Nanobody substitutions against ribosomal protein L7Ae/L30e/S12e/Gadd45

The target is ribosomal protein L7Ae/L30e/S12e/Gadd45 from Clostridia: MNDRALGLLGIARRASALSLGHDAALSSVKEGRASVCILASDSSERLKDEFISLCEKTGGKTPAITLGCTMNDLGRCLGAKMTAVLTVNDGGFARKITELIREESNI

The starting nanobody, numbered sequentially along its chain like the target, is: QLQLVESGGGLVQAGGSMRLSCAASGTTPLLVAGWHRQAPGKQRELVAKIFLDTPSYDDSVKGRFTISRDNTKNTVYLQMNSLKVEDTAVYYCAAVTYRSIEEQYWGQGTQVTVSS

Folding the sequences together gives this model.
């Protein structure tokens, strides 16, 4: 699911457009650098609560979306450790990634 | 667990208008919501969906139907104008929250009947 979105995340990482992990992602959202926040499917409920709430406070500027891929899948796709949360900090990459997520939603 | 409750269906004459509502329980925001319909003897089909704030429509309803949302009420609307007898169906609300893109929630449906 989302193989194209994961591929684009890998490209965005190589372009230095991502913040990976809790502290970097938190900083990016609070400082207004994040365009979208991505959560792994198996991230803790506490982590999901934290970032969904944080991102709601942006008034919809930075949505927090939980994908169907696991922390291990995200880490492997990005060439990184297991990754529970990340932000995309470039508007262009963020738009393309969210478009791919939209196209793959099954409702 | 999220519950979706549709309202607003009923009987309307062709050419008329009707608005459907889909209220989501709780405070978890919706990532994507949509309306499907199923006419007797036909497969259920997607009519409209709204992803974040971006709507999309089936060709059969473009220009006549409008999907919108009110995030303060966690509610999704389908405004149906210029209704045709062919729009007669049970309309179902469906949604996915920010918490899991793979968990779909469905309402029980509301009947829309368009008479000539």
């Amino acid at each position: 699911m989302n193989d194209r979105a994961l591929g684009l995340l890998g490209i965005a990482r190589r372009a230095s457009a991502l913040s990976l992990g809790h502290d970097a992602a938190l900083s990016s959202v609070k400082e207004g650098r994040a365009s979208v926040c991505i959560l792994a499917s198996d991230s803790s409920e506490r982590l999901k609560d934290e970032f969904i709430s944080l991102c709601e406070k942006t008034g919809g500027k930075t949505p927090a979306i939980t994908l169907g891929c696991t922390m291990n899948d995200l880490g492997r796709c990005l060439g990184a450790k297991m990754t529970a949360v990340l932000t995309v900090n470039d508007g262009g990459f963020a738009r393309k990634i969210t478009e791919l997520i939209r196209e793959e939603s099954n409702i | 667990q999220l519950q979706l409750v549709e309202s607003g269906g009923g009987l309307v004459q062709a050419g008329g208008s009707m608005r459907l509502s889909c209220a989501a329980s709780g405070t978890t925001p919706l990532l994507v919501a949509g309306w499907h319909r199923q006419a007797p003897g036909k497969q259920r089909e997607l009519v409209a969906k709204i992803f974040l704030d971006t709507p999309s429509y089936d060709d059969s309803v473009k220009g006549r139907f409008t999907i919108s949302r009110d995030n303060t009420k966690n509610t999704v609307y389908l405004q149906m104008n210029s209704l045709k007898v062919e729009d007669t169906a049970v309309y179902y609300c469906a949604a996915v929250t920010y918490r899991s893109i793979e968990e779909q929630y469905w309402g029980q449906g509301t009947q829309v009947t368009v008479s000539s």

Every structure and binding outcome here comes from prediction, and none has been measured.

What happens when the starting design, our first incumbent, receives Arg99Tyr? Arg99, in the binder's CDR3 loop, forms salt bridges with Glu45 and Asp49 on a target helix and rests against Ile52 of the same helix. Predicted binding is weaker, so arginine stays. The variant cannot be placed reliably on the target, probably because a neutral tyrosine offers no positive charge to pair with the two acids.

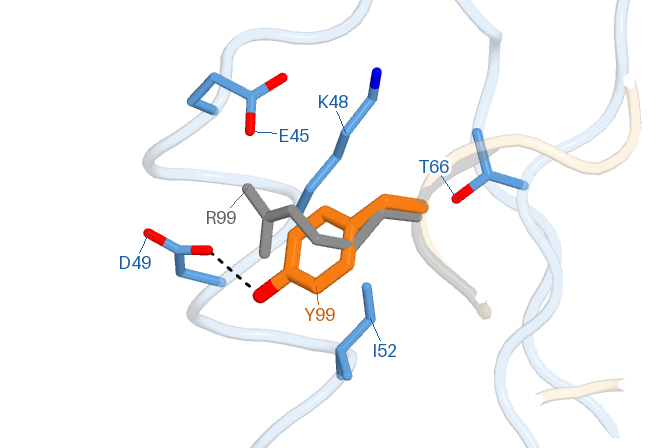
Arg99Tyr is shown with the old side chain in gray, the new one in orange, and target residues Glu45, Lys48, Asp49, Ile52 and Thr66 in blue. These views use one predicted model apiece and draw its polar contacts as dashes; only those that persist from model to model count as bonds in the text.

How does Leu31Val fare in CDR1, where leucine lies against Ile65 on a target strand? The substitution is expected to hurt and is set aside. No dependable bound arrangement emerges. Valine is still hydrophobic, but it is shorter and branches closer to the backbone, so it may fail to reach the same surface.

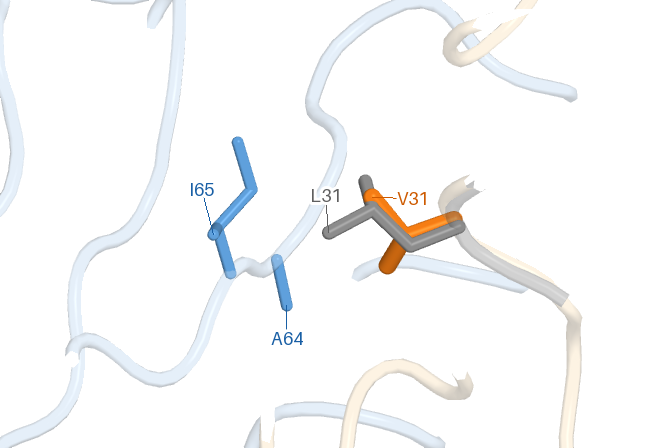
Leu31Val appears beside target residues Ala64 and Ile65.

What does Glu102Gly do in CDR3, where glutamate touches the target's Met1 and Gly68? Predicted affinity is lower, and the incumbent stands. The variant's position on the target is uncertain. Glycine removes the side chain and gives the backbone more freedom, and either effect could unsettle the loop.

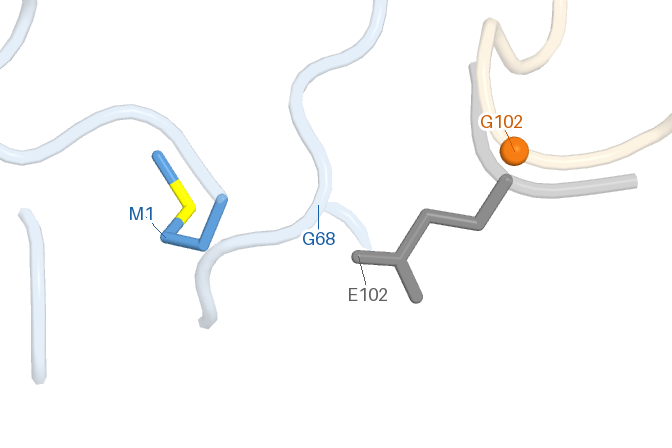
Glu102Gly is drawn with target residues Met1 and Gly68.

Does reversing a charge with Glu103Lys matter? This CDR3 glutamate has no consistent contact with the target. Predicted binding is essentially unchanged, and the substitution is not kept. Lysine finds no lasting partner either, although the binder's Lys49 gains a hydrogen bond to the backbone of target Ser105. Position 103 seems too far from the target for its charge to count for much.

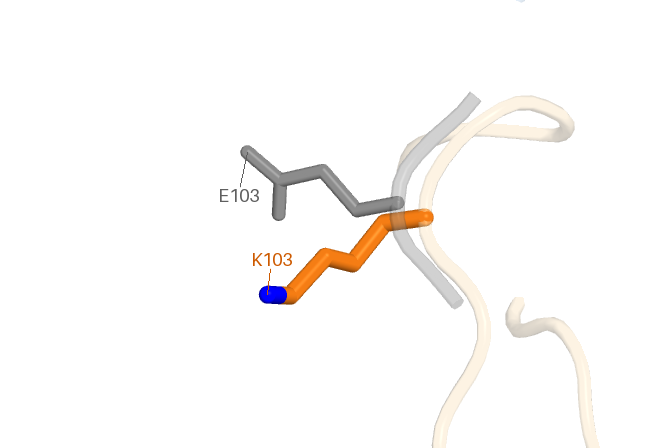
Glu103Lys is shown with no target residue near enough to draw.

What follows from Phe51Glu in CDR2? The phenylalanine ring sits against Thr98, Ile101 and Arg102 on a target helix. This variant is predicted to bind far more weakly and is dropped. It has no well-defined place on the target. Glutamate might look like a partner for that arginine, but the likely cost is losing a broad nonpolar contact while pressing a charge against an isoleucine.

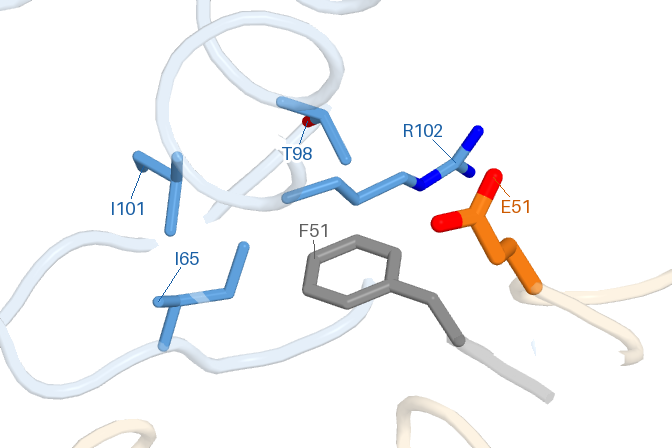
Phe51Glu is seen among target residues Ile65, Thr98, Ile101 and Arg102.

How does the binder respond to Gln104Phe? Gln104, in CDR3, lies against Ile107 at the very end of the target chain. Predicted affinity is much lower, so glutamine remains. The modelled complex is too uncertain to read new contacts from. A ring could suit an isoleucine in principle, but this site may need a slimmer, more flexible or more polar side chain.

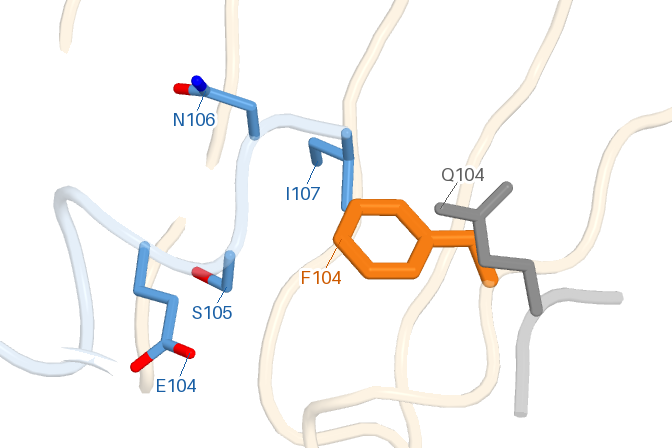
Gln104Phe is pictured with target residues Glu104, Ser105, Asn106 and Ile107.

What is the effect of Pro29His in CDR1, where proline meets the target's Ile52 and Glu56? Predicted affinity stays about level, and the incumbent keeps its proline. Histidine only grazes Glu56, and the binder's Tyr98 loses its packing against target Ile52, Pro63 and Ile65. That these contacts can go at so little apparent cost suggests that they are not all essential.

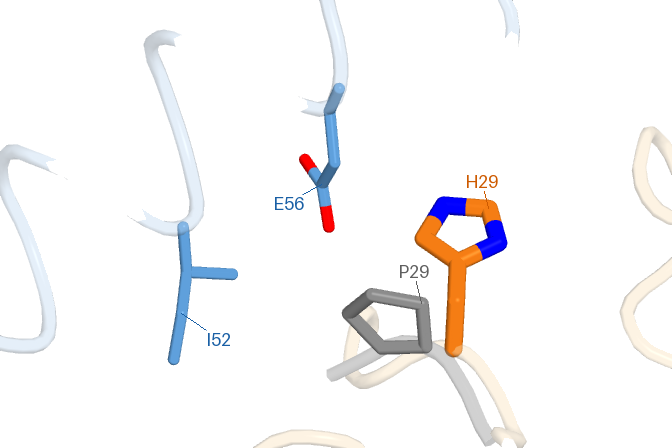
Pro29His appears next to target residues Ile52 and Glu56.

Where does Gln104Trp lead, with tryptophan replacing the glutamine that touches target Ile107? It is expected to hurt a great deal and is not adopted. No trustworthy complex is predicted. With phenylalanine and tryptophan giving the same result, a reasonable inference is that large, rigid rings fit poorly beside the target's tail.

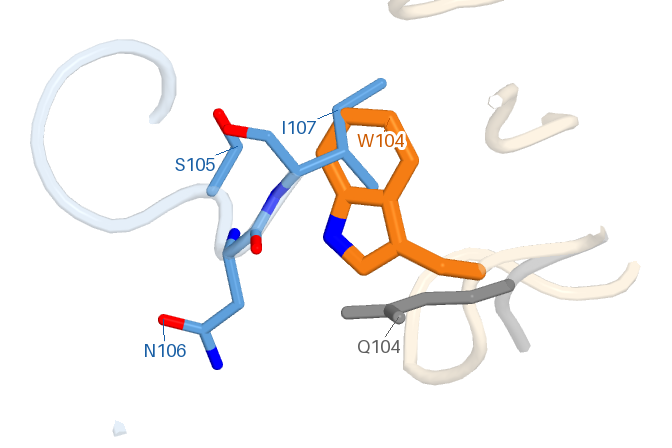
Gln104Trp is laid onto the earlier design's pose, with target residues Ser105, Asn106 and Ile107.

What about Ser100Leu, at a CDR3 serine that only brushes target Thr66? The variant is predicted to bind more weakly, leaving the starting design in place. Its binding geometry is unresolved. In the incumbent, the flanking binder residues Tyr98 and Ile101 both form backbone hydrogen bonds with Thr66, so a bulkier side chain between them may disturb that close approach.

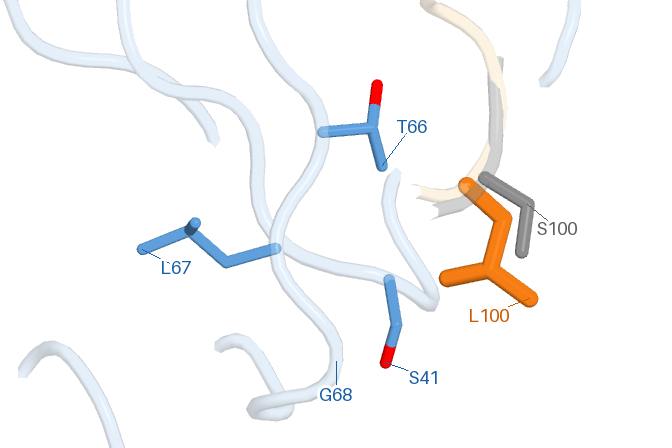
Ser100Leu is shown with target residues Ser41, Thr66, Leu67 and Gly68.

What comes of Ser56Asp, at a CDR2 serine with no regular partner on the target? Predicted binding is stronger, and this variant becomes the incumbent. The aspartate forms a salt bridge with target Arg102, the same arginine that the binder's Phe51 rests against. The gain probably comes from adding a complementary charge at a position that had no contact to lose.

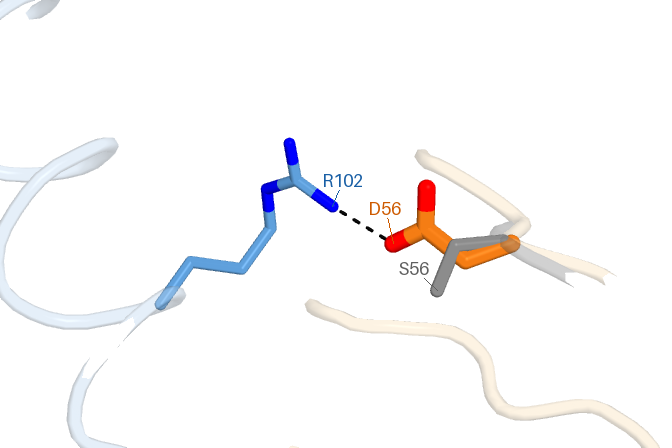
Ser56Asp is drawn with target residue Arg102.

With Asp56 carried forward, how does Leu52Lys do? The binder's Leu52, also in CDR2, packs against Pro63 in a target loop. Predicted binding is much weaker, and leucine is retained. The lysine variant settles into no reliable orientation. Proline presents a nonpolar ring, which probably suits a compact hydrophobic partner better than a long, charged side chain that needs water around its tip.

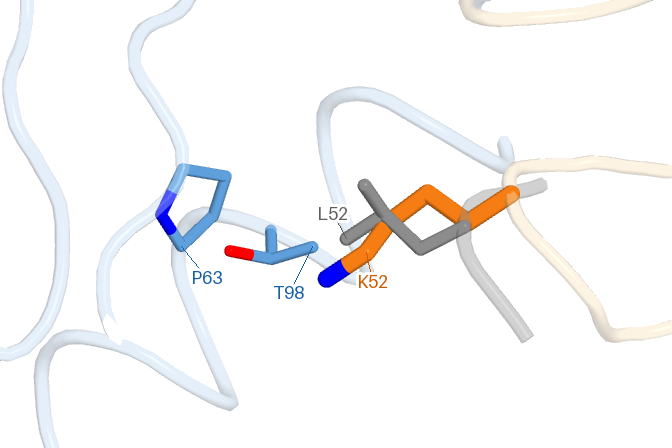
Leu52Lys appears with target residues Pro63 and Thr98.

What does Ser100Pro bring to the CDR3 position that lightly touches target Thr66? Predicted affinity is far lower, so the substitution is discarded. The prediction gives no clear picture of the complex. Proline restricts backbone angles and lacks an amide hydrogen, so it may distort the stretch of CDR3 that pairs with the target strand.

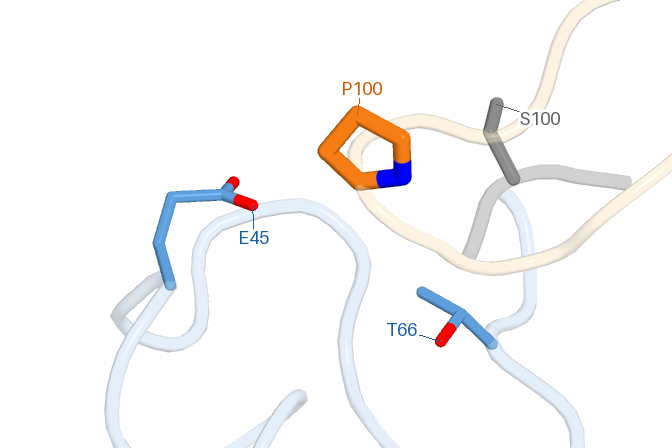
Ser100Pro is overlaid on the earlier design's pose, with target residues Glu45 and Thr66.

And what of Ser100Glu, which puts a charge where serine skims target Thr66? This round's variant is predicted to bind much more weakly, and serine stays. Again the binder cannot be positioned with confidence. Repulsion from the target's nearby acids may contribute, but leucine, proline and glutamate together point to a broader need for a small residue that leaves the local backbone undisturbed.

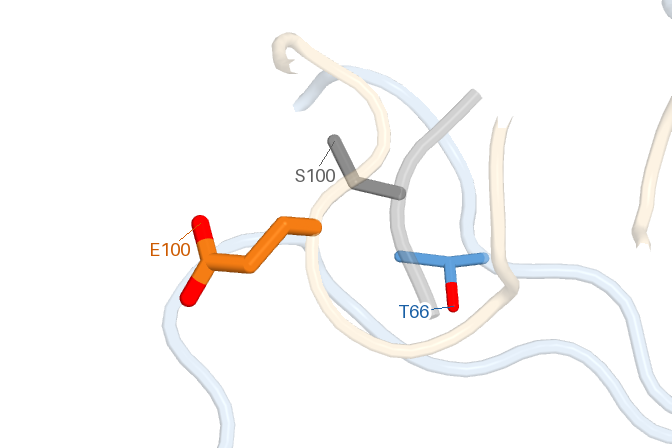
Ser100Glu is pictured beside target residue Thr66.

How does Val96Ala compare, at a CDR3 valine that makes only glancing contact with target Ile107? Predicted affinity is much higher, and Ala96 joins Asp56 in the incumbent. Alanine touches Ile107 just as lightly, and the changes lie elsewhere. The binder's Lys49 gains a hydrogen bond to the backbone of target Arg102, and its Thr54 now rests on that arginine. Meanwhile binder Pro29, Tyr98 and Ile101 lose contact with target Ile52, Ile65 and Ile101, respectively. The local contact does not explain the gain, though a smaller side chain may let the binder seat itself differently.

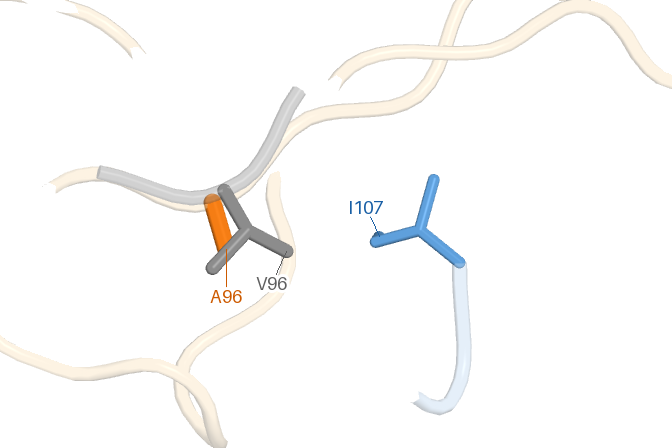
Val96Ala is shown with target residue Ile107.

What does Arg99Ser do to this incumbent? The CDR3 arginine still pairs with target Glu45 and Asp49 and leans on Ile52. The substitution is expected to hurt severely and is not carried forward. No convincing bound structure results. Serine is small and tyrosine is large, yet both fall short here, which suggests that the site depends on a positive charge with enough reach to meet the acids.

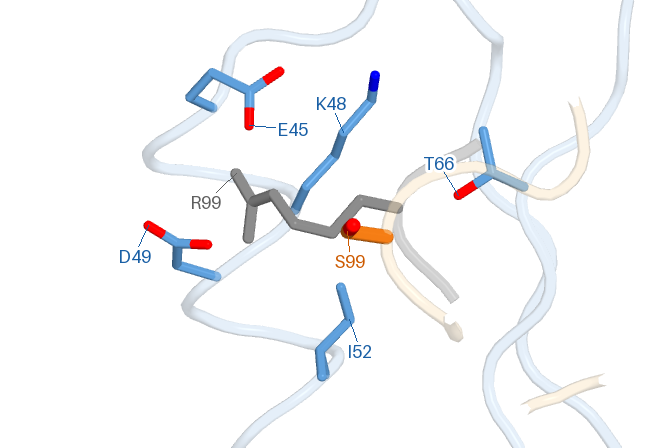
Arg99Ser is seen with target residues Glu45, Lys48, Asp49, Ile52 and Thr66.

What happens with Ala96Asp, at the newly installed alanine that just reaches target Ile107? Predicted binding is far weaker, so alanine holds its place. How the variant would sit on the target is unclear. Aspartate adds both size and charge near a hydrophobic side chain. Taken with the valine result, this suggests that position 96 is best kept small and uncharged.

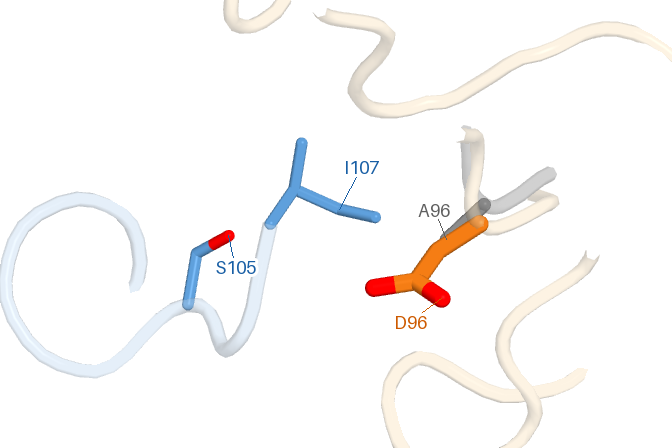
Ala96Asp appears alongside target residues Ser105 and Ile107.

How does Leu52Phe fare, offering an aromatic ring where the CDR2 leucine meets target Pro63? The variant is predicted to bind far more weakly, and the incumbent is unchanged. Phenylalanine still lies against Pro63, so the contacts alone do not account for the loss. Since lysine also does poorly, the site may require leucine's size and shape as well as its nonpolar character.

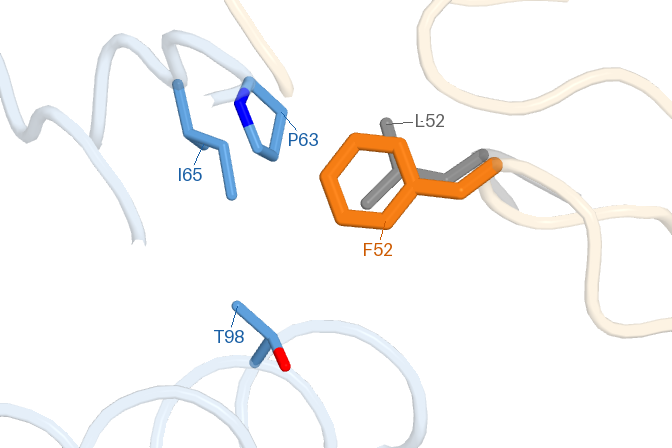
Leu52Phe is drawn with target residues Pro63, Ile65 and Thr98.

What is the result of Tyr98Val? This CDR3 tyrosine contacts target Ile52 and Ala64, while its backbone hydrogen-bonds with Thr66. The substitution is expected to help, and it is kept. Valine preserves both the packing and the hydrogen bonds, so the contacts offer no direct explanation. Its branched side chain favors an extended backbone, which may steady the pairing with the target strand.

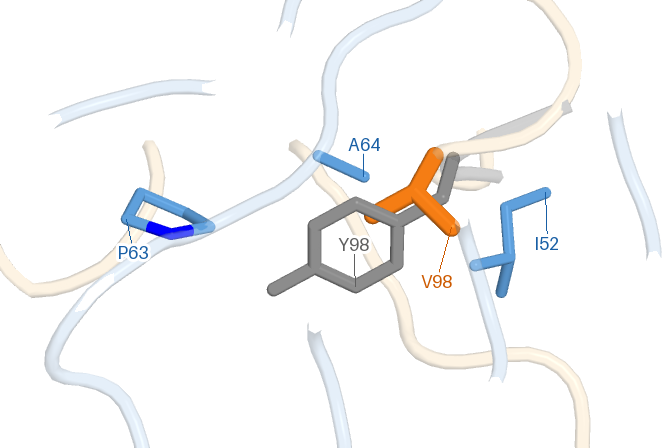
Tyr98Val is shown with target residues Ile52, Pro63 and Ala64.

The best design overall carries Ser56Asp/Val96Ala/Tyr98Val. It is predicted to bind far more tightly than the starting nanobody, and its interface is modelled with confidence.

Its sequence is: QLQLVESGGGLVQAGGSMRLSCAASGTTPLLVAGWHRQAPGKQRELVAKIFLDTPDYDDSVKGRFTISRDNTKNTVYLQMNSLKVEDTAVYYCAAATVRSIEEQYWGQGTQVTVSS

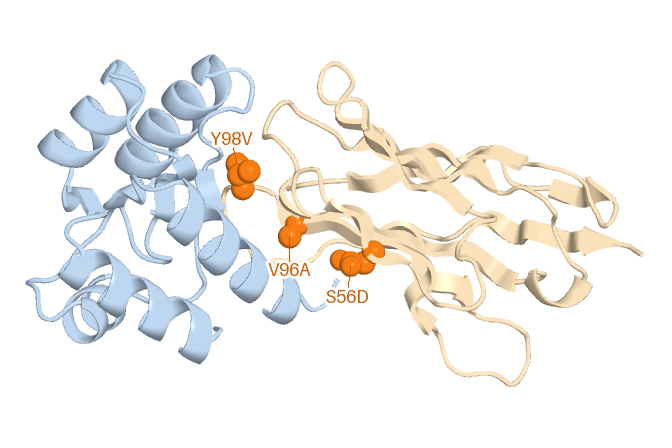
The whole final complex is shown with the target in pale blue, the binder in pale orange, and the side chains of Ser56Asp/Val96Ala/Tyr98Val as orange spheres.

Against this target, the predictions favor a CDR3 that lies along the exposed strand, with the backbone of binder positions 98 and 101 hydrogen-bonded to target Thr66. Within that loop, they favor a compact, branched valine at 98, arginine at 99 to meet target Glu45 and Asp49, and a small serine at 100. Glutamate is preferred to glycine at binder position 102. Near the target's terminal Ile107, the preferred binder residues are alanine at 96 and glutamine at 104.

In the other loops, the predictions favor nonpolar side chains of the appropriate shape: binder Leu31 against target Ile65, Leu52 against target Pro63, and Phe51 against target Ile101 and Arg102. An aspartate at binder position 56 complements that same arginine. Binder positions 29 and 103 each tolerate the one alternative tried.

The binder changes to avoid, according to the predictions, are removing the positive charge at 99, shortening Leu31, putting a charge at 51, 52 or 96, placing an aromatic ring at 52 or 104, and introducing bulk or proline at 100. Positions 96 and 100 hardly touch the target, yet predicted binding is strongest when both hold small, uncharged side chains.